# An antibody Fv against a UPF0346 protein, swap by swap

A loop tyrosine, touched by both chains of the starting antibody, marks this site on UPF0346 protein SAMN02745116_01507 from Bacilli. Near it lie a glycine, a proline and a pair of glutamates. All structures and binding effects here are computed, not measured.

Target sequence: MGRSFYHYLMSERNPKGHTTASVLANLVDKDISFPKHSEEYEEVSSYLELEGYLPSMSLFDEVWAEYLEKNK

Starting design: VH: EVQLVQSGAEVKKPGASVKVSCKASGYDFFFDFIHWVRQAPGQGLEWIGYIIPVLDMATYRRKFQGRVTMTADTSTSTVYMELSSLRSEDTAVYYCARRKSIYTHFDYWGQGTLVTVSS VL: DVQVTQSPSSLSASVGDRVTITCRSSQSYYYSDVKRDRSWYLHKPGKAPQLLIYEASNRASGVPDRFSGSGSGTDFTLTISSLQPEDFATYYCQQRRRPTRTFGQGTKVEIK

Structure prediction before any mutation:
Amino acid sequence: MGRSFYHYLMSERNPKGHTTASVLANLVDKDISFPKHSEEYEEVSSYLELEGYLPSMSLFDEVWAEYLEKNK
Amino acid sequence: EVQLVQSGAEVKKPGASVKVSCKASGYDFFFDFIHWVRQAPGQGLEWIGYIIPVLDMATYRRKFQGRVTMTADTSTSTVYMELSSLRSEDTAVYYCARRKSIYTHFDYWGQGTLVTVSS
Amino acid sequence: DVQVTQSPSSLSASVGDRVTITCRSSQSYYYSDVKRDRSWYLHKPGKAPQLLIYEASNRASGVPDRFSGSGSGTDFTLTISSLQPEDFATYYCQQRRRPTRTFGQGTKVEIK
Repeated sequence: MGRSFYHYLMSERNPKGHTTASVLANLVDKDISFPKHSEEYEEVSSYLELEGYLPSMSLFDEVWAEYLEKNK
Repeated sequence: EVQLVQSGAEVKKPGASVKVSCKASGYDFFFDFIHWVRQAPGQGLEWIGYIIPVLDMATYRRKFQGRVTMTADTSTSTVYMELSSLRSEDTAVYYCARRKSIYTHFDYWGQGTLVTVSS
Repeated sequence: DVQVTQSPSSLSASVGDRVTITCRSSQSYYYSDVKRDRSWYLHKPGKAPQLLIYEASNRASGVPDRFSGSGSGTDFTLTISSLQPEDFATYYCQQRRRPTRTFGQGTKVEIK
């Protein structure tokens, strides 16, 4: 039923978008090592925490909540 | 060519506010981040916070929480930093600096804006 | 927030000298220091700071190869292998602990 978080993000990528998801998608799009198959919060969260390119992890948590809502 | 051009020097009295502008050109303003850093006379560099211009959303060092406000005007590719309740120790040169994409360092800096707080 | 201590705070050197500047982060955090968390800047009076080293060891564009960075854990260093006249400046390390950033107090390199 669900999409991976990566595939959700790529569907939210919009060069003209002014949303937190579009900001995160733009960053993740440039990260060739991102875990593109994952649907697991802990896996993606741990990856992003260790890679460290997000300005804050609160951006990720916001977008993850949107992903869960739209992937119910 | 990437440029960050800041507003001119300001002289303020204690208790006043100052608003410094930083106009960006030569890159896609939407998806990069702007940080603010200051240097008081005889002191080192001090990070203040950053703004995500496309979201008009900012994060501040705790020391400045409640006194600093950062905003963005994407139509003019300009960010602003306002510091209120000024005191003499806020006398400093204020710099804006760009963080690009997945990089975390500051690759371009504005020329600096001297803010002098004196009675 | 992470505290960062540079040493020395100042030094006098001659053209041609090898110079090493060290930064130490305070510990008391759980995740490992990531290379993205470490950078070095050069600052001359009246000018904006200039990036020298990013991600601990990468030279920024246009930075001469006499500048090198290294380090692991809580310690990282900037080395200038053969000091040149234009290298007399104040050098700052930066440590990031998202979302905050901390600069060392600076190392002033003066001509002897």

HC and LC mark the binder's heavy and light chains, each numbered sequentially; residues without a chain label belong to the target. Each round is judged against the working design, the best so far.

## Round 1

Q: How does swapping LC Val34 to Arg affect the starting design?

A: The variant probably outperforms it by far, and the swap is kept. In CDR-L1, the valine only grazes Leu50, whereas arginine hydrogen-bonds to the backbone of Glu49 and Leu50. Its long, positive side chain plausibly suits the carbonyls at this acidic helix end. LC Arg98 also gains a bond to the Gly52 backbone.

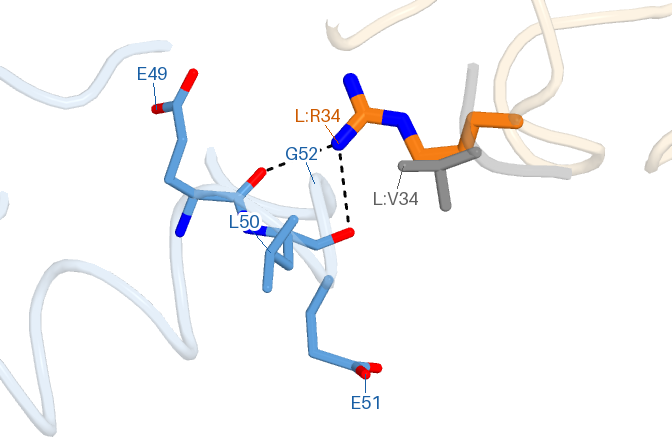
LC Val34 to Arg, with the old side chain gray, the new one orange, and target Glu49 through Gly52 blue. Only one of the repeated predictions is pictured each time, with dashes for its possible hydrogen bonds; some don't hold up in repeat predictions, and the text doesn't count them.

## Round 2

Q: Is it true that LC Arg98 to Lys would leave binding unaffected?

A: No, predicted binding drops sharply, so arginine stays. This CDR-L3 arginine forms a salt bridge with Glu49, bonds to the Gly52 and Leu54 backbone, and lies against Pro55 through Met57. Lysine reaches only Glu49 and Gly52, and HC contacts rearrange. Positive charge alone seems insufficient.

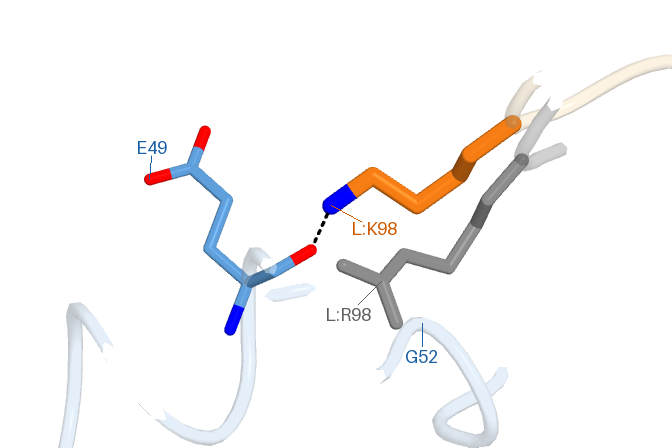
LC Arg98 to Lys near Glu49 and Gly52, with the old binder overlaid on the new pose.

## Round 3

Q: Which binds more tightly, the working design or a variant with HC Ile102 to Gly and LC Arg36 to Lys?

A: The working design, by a large predicted margin. HC Ile102 in CDR-H3 rests on Leu27, Lys30 and Tyr53, while LC Arg36 in CDR-L1 holds Glu51 through a salt bridge and a backbone hydrogen bond. The variant cannot be placed reliably, so its contacts are unknown and neither swap can be singled out.

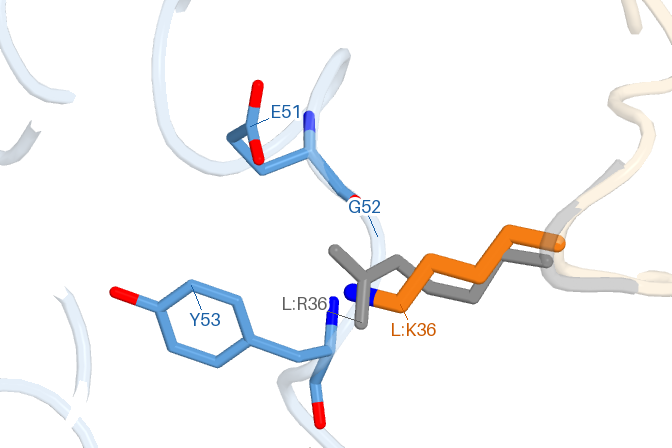
LC Arg36 to Lys near Glu51, Gly52 and Tyr53, with the variant overlaid on the earlier pose.

## Round 4

Q: Is LC Pro99 to Thr expected to increase affinity?

A: Yes, an increase is expected, and the swap carries forward. The CDR-L3 proline only brushes Pro55; threonine sits against Gly52. The pose shifts: HC Tyr50 gains a bond to the Gly52 backbone, and HC Phe31 moves onto Lys16 and His18. Removing proline's rigid ring may let the loop settle better.

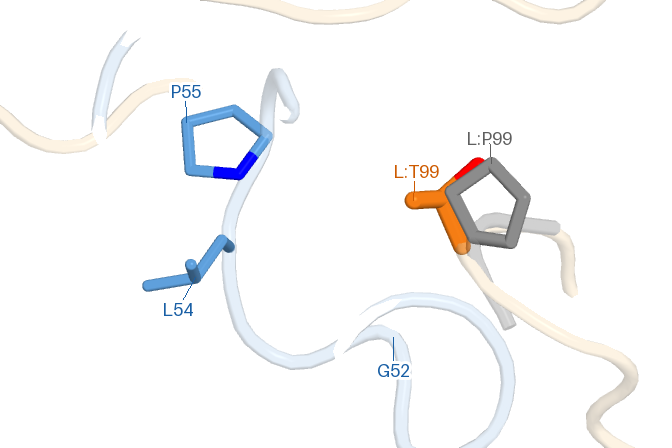
LC Pro99 to Thr near Gly52, Leu54 and Pro55, with the old binder overlaid on the new pose.

## Round 5

Q: How does HC Phe31 to Glu fare against the working design?

A: It probably matches it and is not adopted. This CDR-H1 position trades packing on Lys16 and His18 for a salt bridge with Lys30, apparently an even exchange.

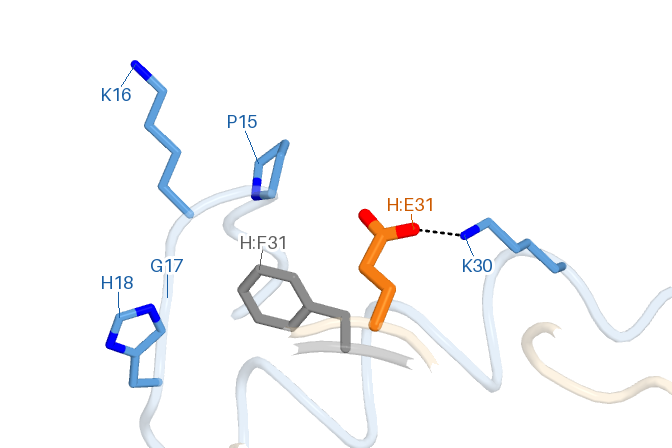
HC Phe31 to Glu, with Pro15 through His18 and Lys30.

## Round 6

Q: Would HC Ile52 to Leu with HC Met57 to Ala leave binding unaffected?

A: No, predicted binding rises, and both CDR-H2 swaps are kept. Isoleucine presses on Pro55, whereas leucine only skims it and Val23. Methionine covers Pro55, Ser56 and Leu59; alanine retains just Pro55. These lighter contacts do not explain the gain, and neither swap earns the credit alone.

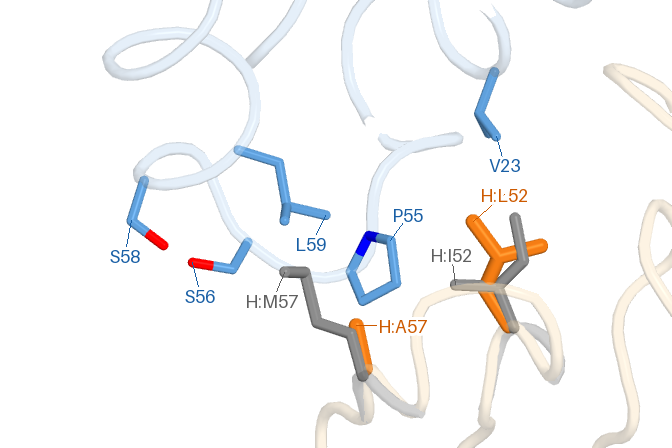
HC Ile52 to Leu and HC Met57 to Ala, with Val23, Pro55, Ser56 and Leu59.

## Round 7

Q: Which binds more tightly, the HC Phe30 to Thr variant or the working design?

A: Neither; they look equivalent in prediction, so phenylalanine stays. Its ring in CDR-H1 leans on His18, which threonine scarcely reaches. That contact seems to contribute little.

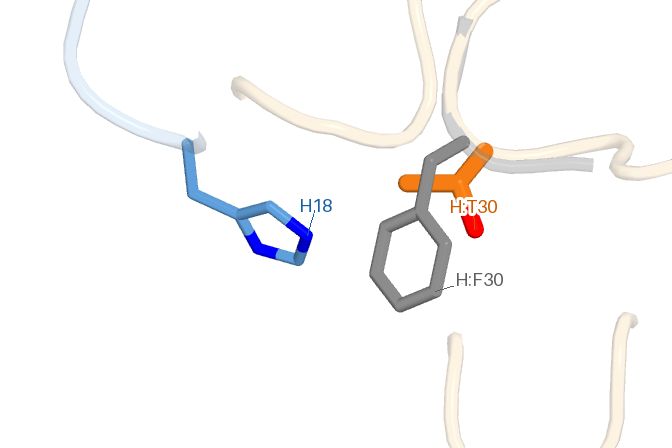
HC Phe30 to Thr beside His18.

## Round 8

Q: Is HC Ala57 to Val expected to increase affinity?

A: No change is expected, and alanine remains. Valine keeps the Pro55 contact and adds Leu59. Methionine also reaches Leu59, so touching it from here appears to offer little.

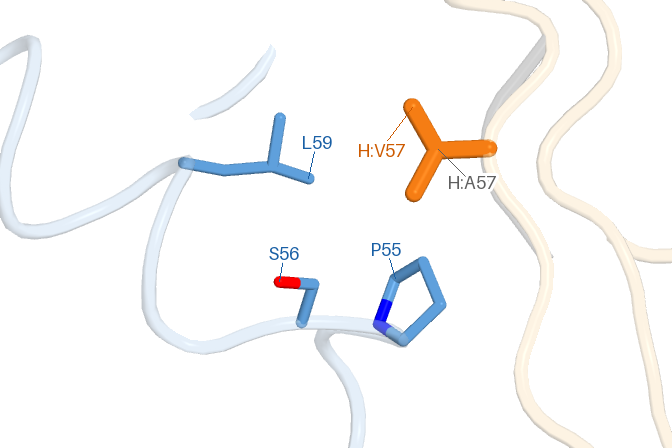
HC Ala57 to Val, with Pro55, Ser56 and Leu59.

## Round 9

Q: How do HC Phe31 to Asp and HC Ile102 to Gly together affect the binder?

A: The variant probably underperforms the working design and is dropped. Aspartate gives up Lys16 and His18 and hardly reaches Lys30. Glycine loses isoleucine's packing on Leu27, Lys30, Asp31 and Tyr53, and HC Arg99 loses its bond to the Tyr53 backbone. Since HC position 31 tolerates glutamate, the missing isoleucine is the likelier cause, though it is not tested alone.

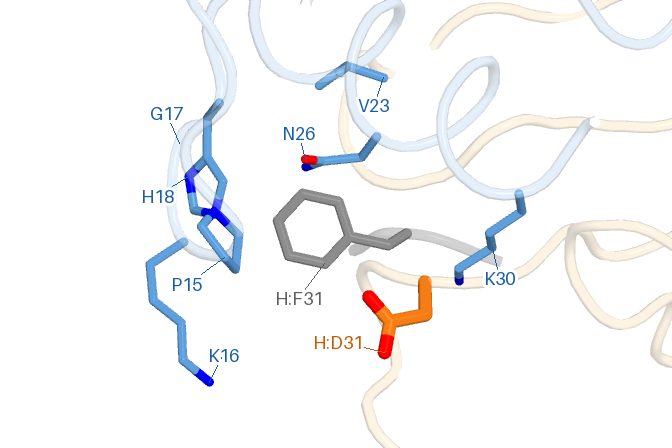
HC Phe31 to Asp, with Pro15 through His18, Val23, Asn26 and Lys30.

## Round 10

Q: Is it true that HC Tyr50 to Phe with HC Val54 to Ile would leave binding unaffected?

A: Yes, predicted binding is essentially unchanged, and neither CDR-H2 swap is kept. Lacking the hydroxyl, phenylalanine loses the bonds to the Gly52 and Leu54 backbone but lies against Leu54 and Pro55. Isoleucine meets His18 and Val23, as valine does. Packing may compensate for the lost bonds.

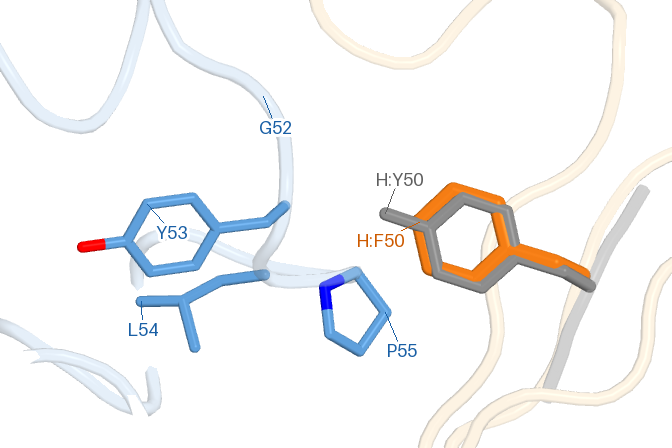
HC Tyr50 to Phe beside Gly52 through Pro55.

## Round 11

Q: Which binds more tightly, the working design or a variant with HC Phe33 to Asn and HC Arg99 to Met?

A: The working design is predicted to, and it stays. HC Phe33 in CDR-H1 nestles against Leu27, Tyr53 and Pro55, and HC Arg99 in CDR-H3 bonds to the Tyr53 backbone. Neither replacement keeps a lasting contact, and HC Tyr50 loses its bond to Leu54. Lost nonpolar packing, lost hydrogen bonds or both could be responsible.

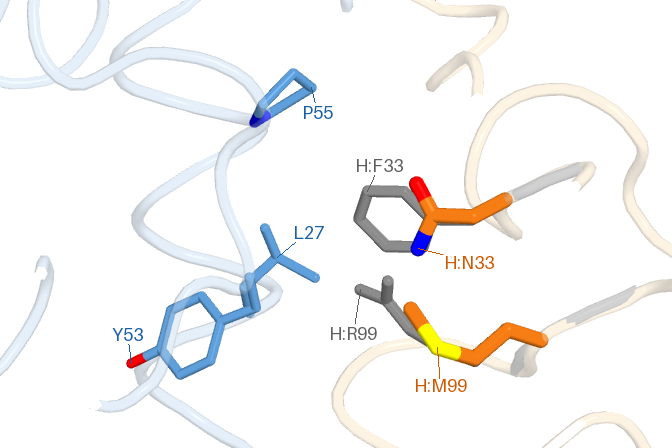
HC Phe33 to Asn and HC Arg99 to Met, with Leu27, Tyr53 and Pro55.

## Round 12

Q: Is HC Phe30 to Gly expected to increase affinity?

A: No change is expected, and the swap is set aside. This position lets go of His18, while HC Phe31 picks up Gly17. As with threonine, the ring looks dispensable.

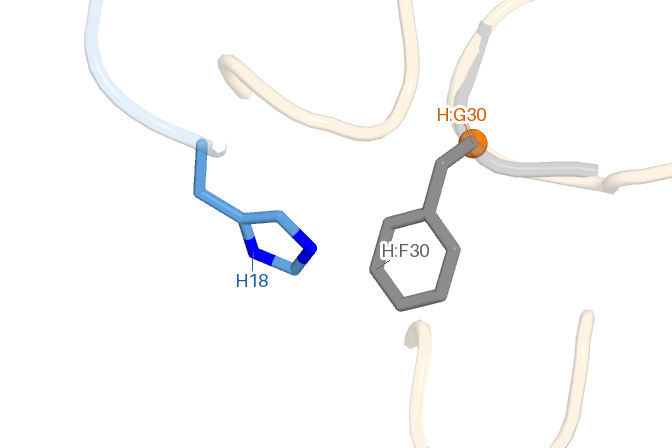
HC Phe30 to Gly beside His18.

## Round 13

Q: How does LC Arg98 to Tyr compare with the working design?

A: It probably matches it, so arginine stays. In the current pose, arginine lies against Glu49 and Leu50 and forms a salt bridge with Glu49; tyrosine keeps only the packing. A broad, flat group may matter more than charge, although lysine's poor showing comes from the earlier pose.

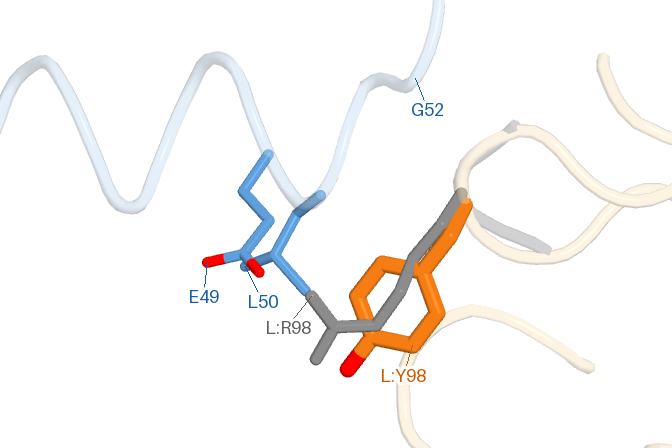
LC Arg98 to Tyr, with Glu49, Leu50 and Gly52.

## Round 14

Q: Would LC Tyr31 to Phe leave binding unaffected?

A: Yes, modelled binding is about the same, and tyrosine remains. This CDR-L1 residue touches Leu50, whereas phenylalanine finds no stable partner, suggesting a peripheral contact.

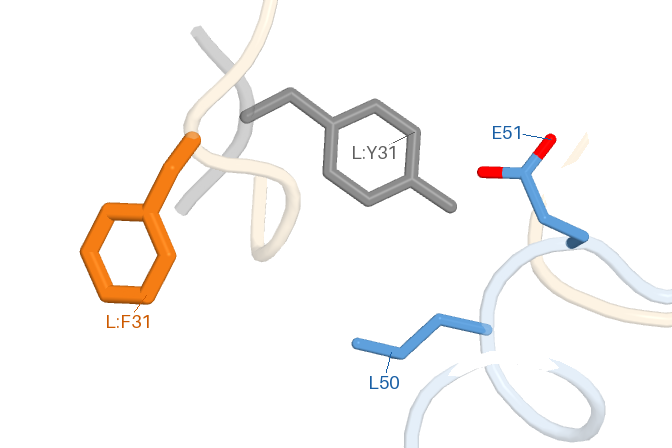
LC Tyr31 to Phe near Leu50 and Glu51.

## Round 15

Q: Which binds more tightly, the working design or a variant with LC Arg98 to Tyr and LC Thr99 to Trp?

A: Neither; their computed binding looks equivalent, and the pair is not adopted. Tyrosine again packs without the salt bridge. Tryptophan extends beyond threonine's Gly52 contact to Glu49, Pro55 and Met57, and bonds to the Leu54 backbone as HC Tyr50 loses its own bond there. Gains and losses may cancel.

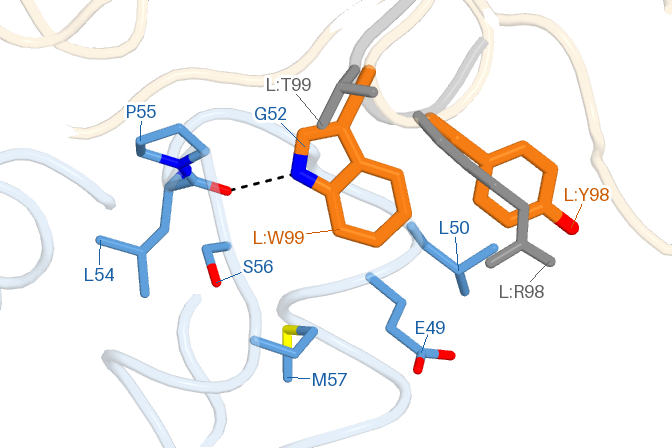
LC Arg98 to Tyr and LC Thr99 to Trp, with Glu49, Leu50, Gly52 and Leu54 through Met57.

## Round 16

Q: Is LC Tyr31 to Asn expected to increase affinity?

A: No change is expected, so tyrosine stays. Small, polar asparagine loses Leu50 just as phenylalanine does, further evidence that this contact is optional.

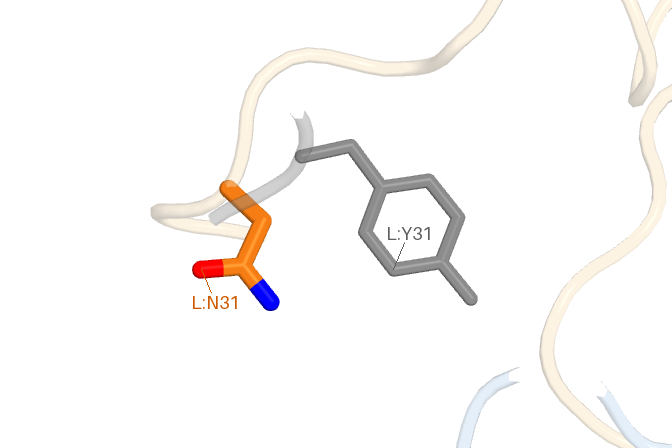
LC Tyr31 to Asn, with the old binder overlaid on the new pose and no target residue close enough to draw.

## Round 17

Q: How does LC Arg36 to Lys alone affect the binder?

A: It probably matches the working design and is not kept. Lysine preserves the Glu51 salt bridge, though LC Tyr31 slips off Leu50. This points toward HC Ile102 as the costly loss in round 3, with the caveat that LC Arg36 makes additional contacts in that earlier pose.

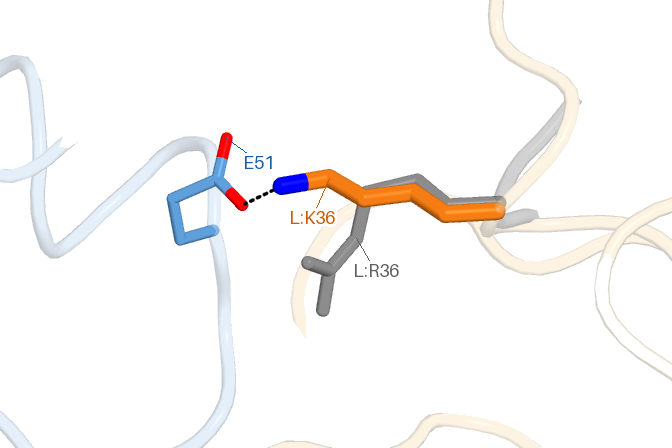
LC Arg36 to Lys beside Glu51.

## What this target wants

The best design carries LC Val34 to Arg, LC Pro99 to Thr, HC Ile52 to Leu and HC Met57 to Ala. It has a confidently modelled interface and is predicted to bind far better than the start.

Final design: VH: EVQLVQSGAEVKKPGASVKVSCKASGYDFFFDFIHWVRQAPGQGLEWIGYILPVLDAATYRRKFQGRVTMTADTSTSTVYMELSSLRSEDTAVYYCARRKSIYTHFDYWGQGTLVTVSS VL: DVQVTQSPSSLSASVGDRVTITCRSSQSYYYSDRKRDRSWYLHKPGKAPQLLIYEASNRASGVPDRFSGSGSGTDFTLTISSLQPEDFATYYCQQRRRTTRTFGQGTKVEIK

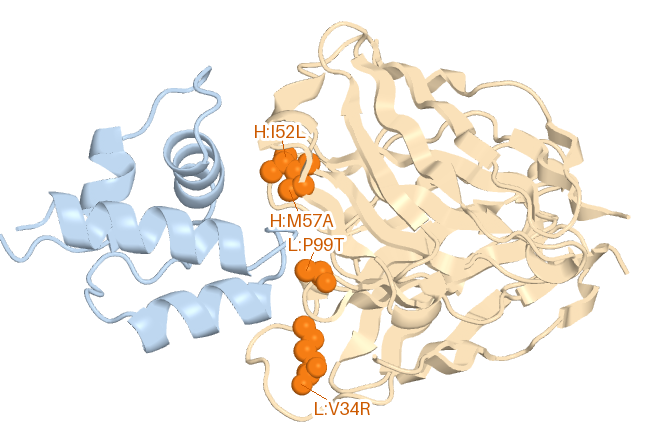
The final complex, with the target pale blue, the binder pale orange and side chains that differ from the start as orange spheres.

The predictions favor hydrogen-bond donors facing the target backbone from Glu49 to Leu54, supplied by HC Arg99, LC Arg96 and HC Tyr50, although that tyrosine's hydroxyl seems replaceable. They favor Arg over Val at LC 34, even though its early bonds are absent from the final pose, and Thr over Pro at LC 99. In that pose, LC 36 accepts Arg or Lys opposite Glu51, and LC 98 accepts Arg or Tyr.

Over Leu27, Tyr53 and Pro55, the predictions favor nonpolar bulk from HC Phe33 and HC Ile102, along with HC Leu52 and HC Ala57, all on the evidence of paired swaps. HC 30, HC 31 and LC 31 look permissive. The changes to avoid are Lys at LC 98, combinations that put Gly at HC 102, and the joint loss of HC Phe33 and HC Arg99.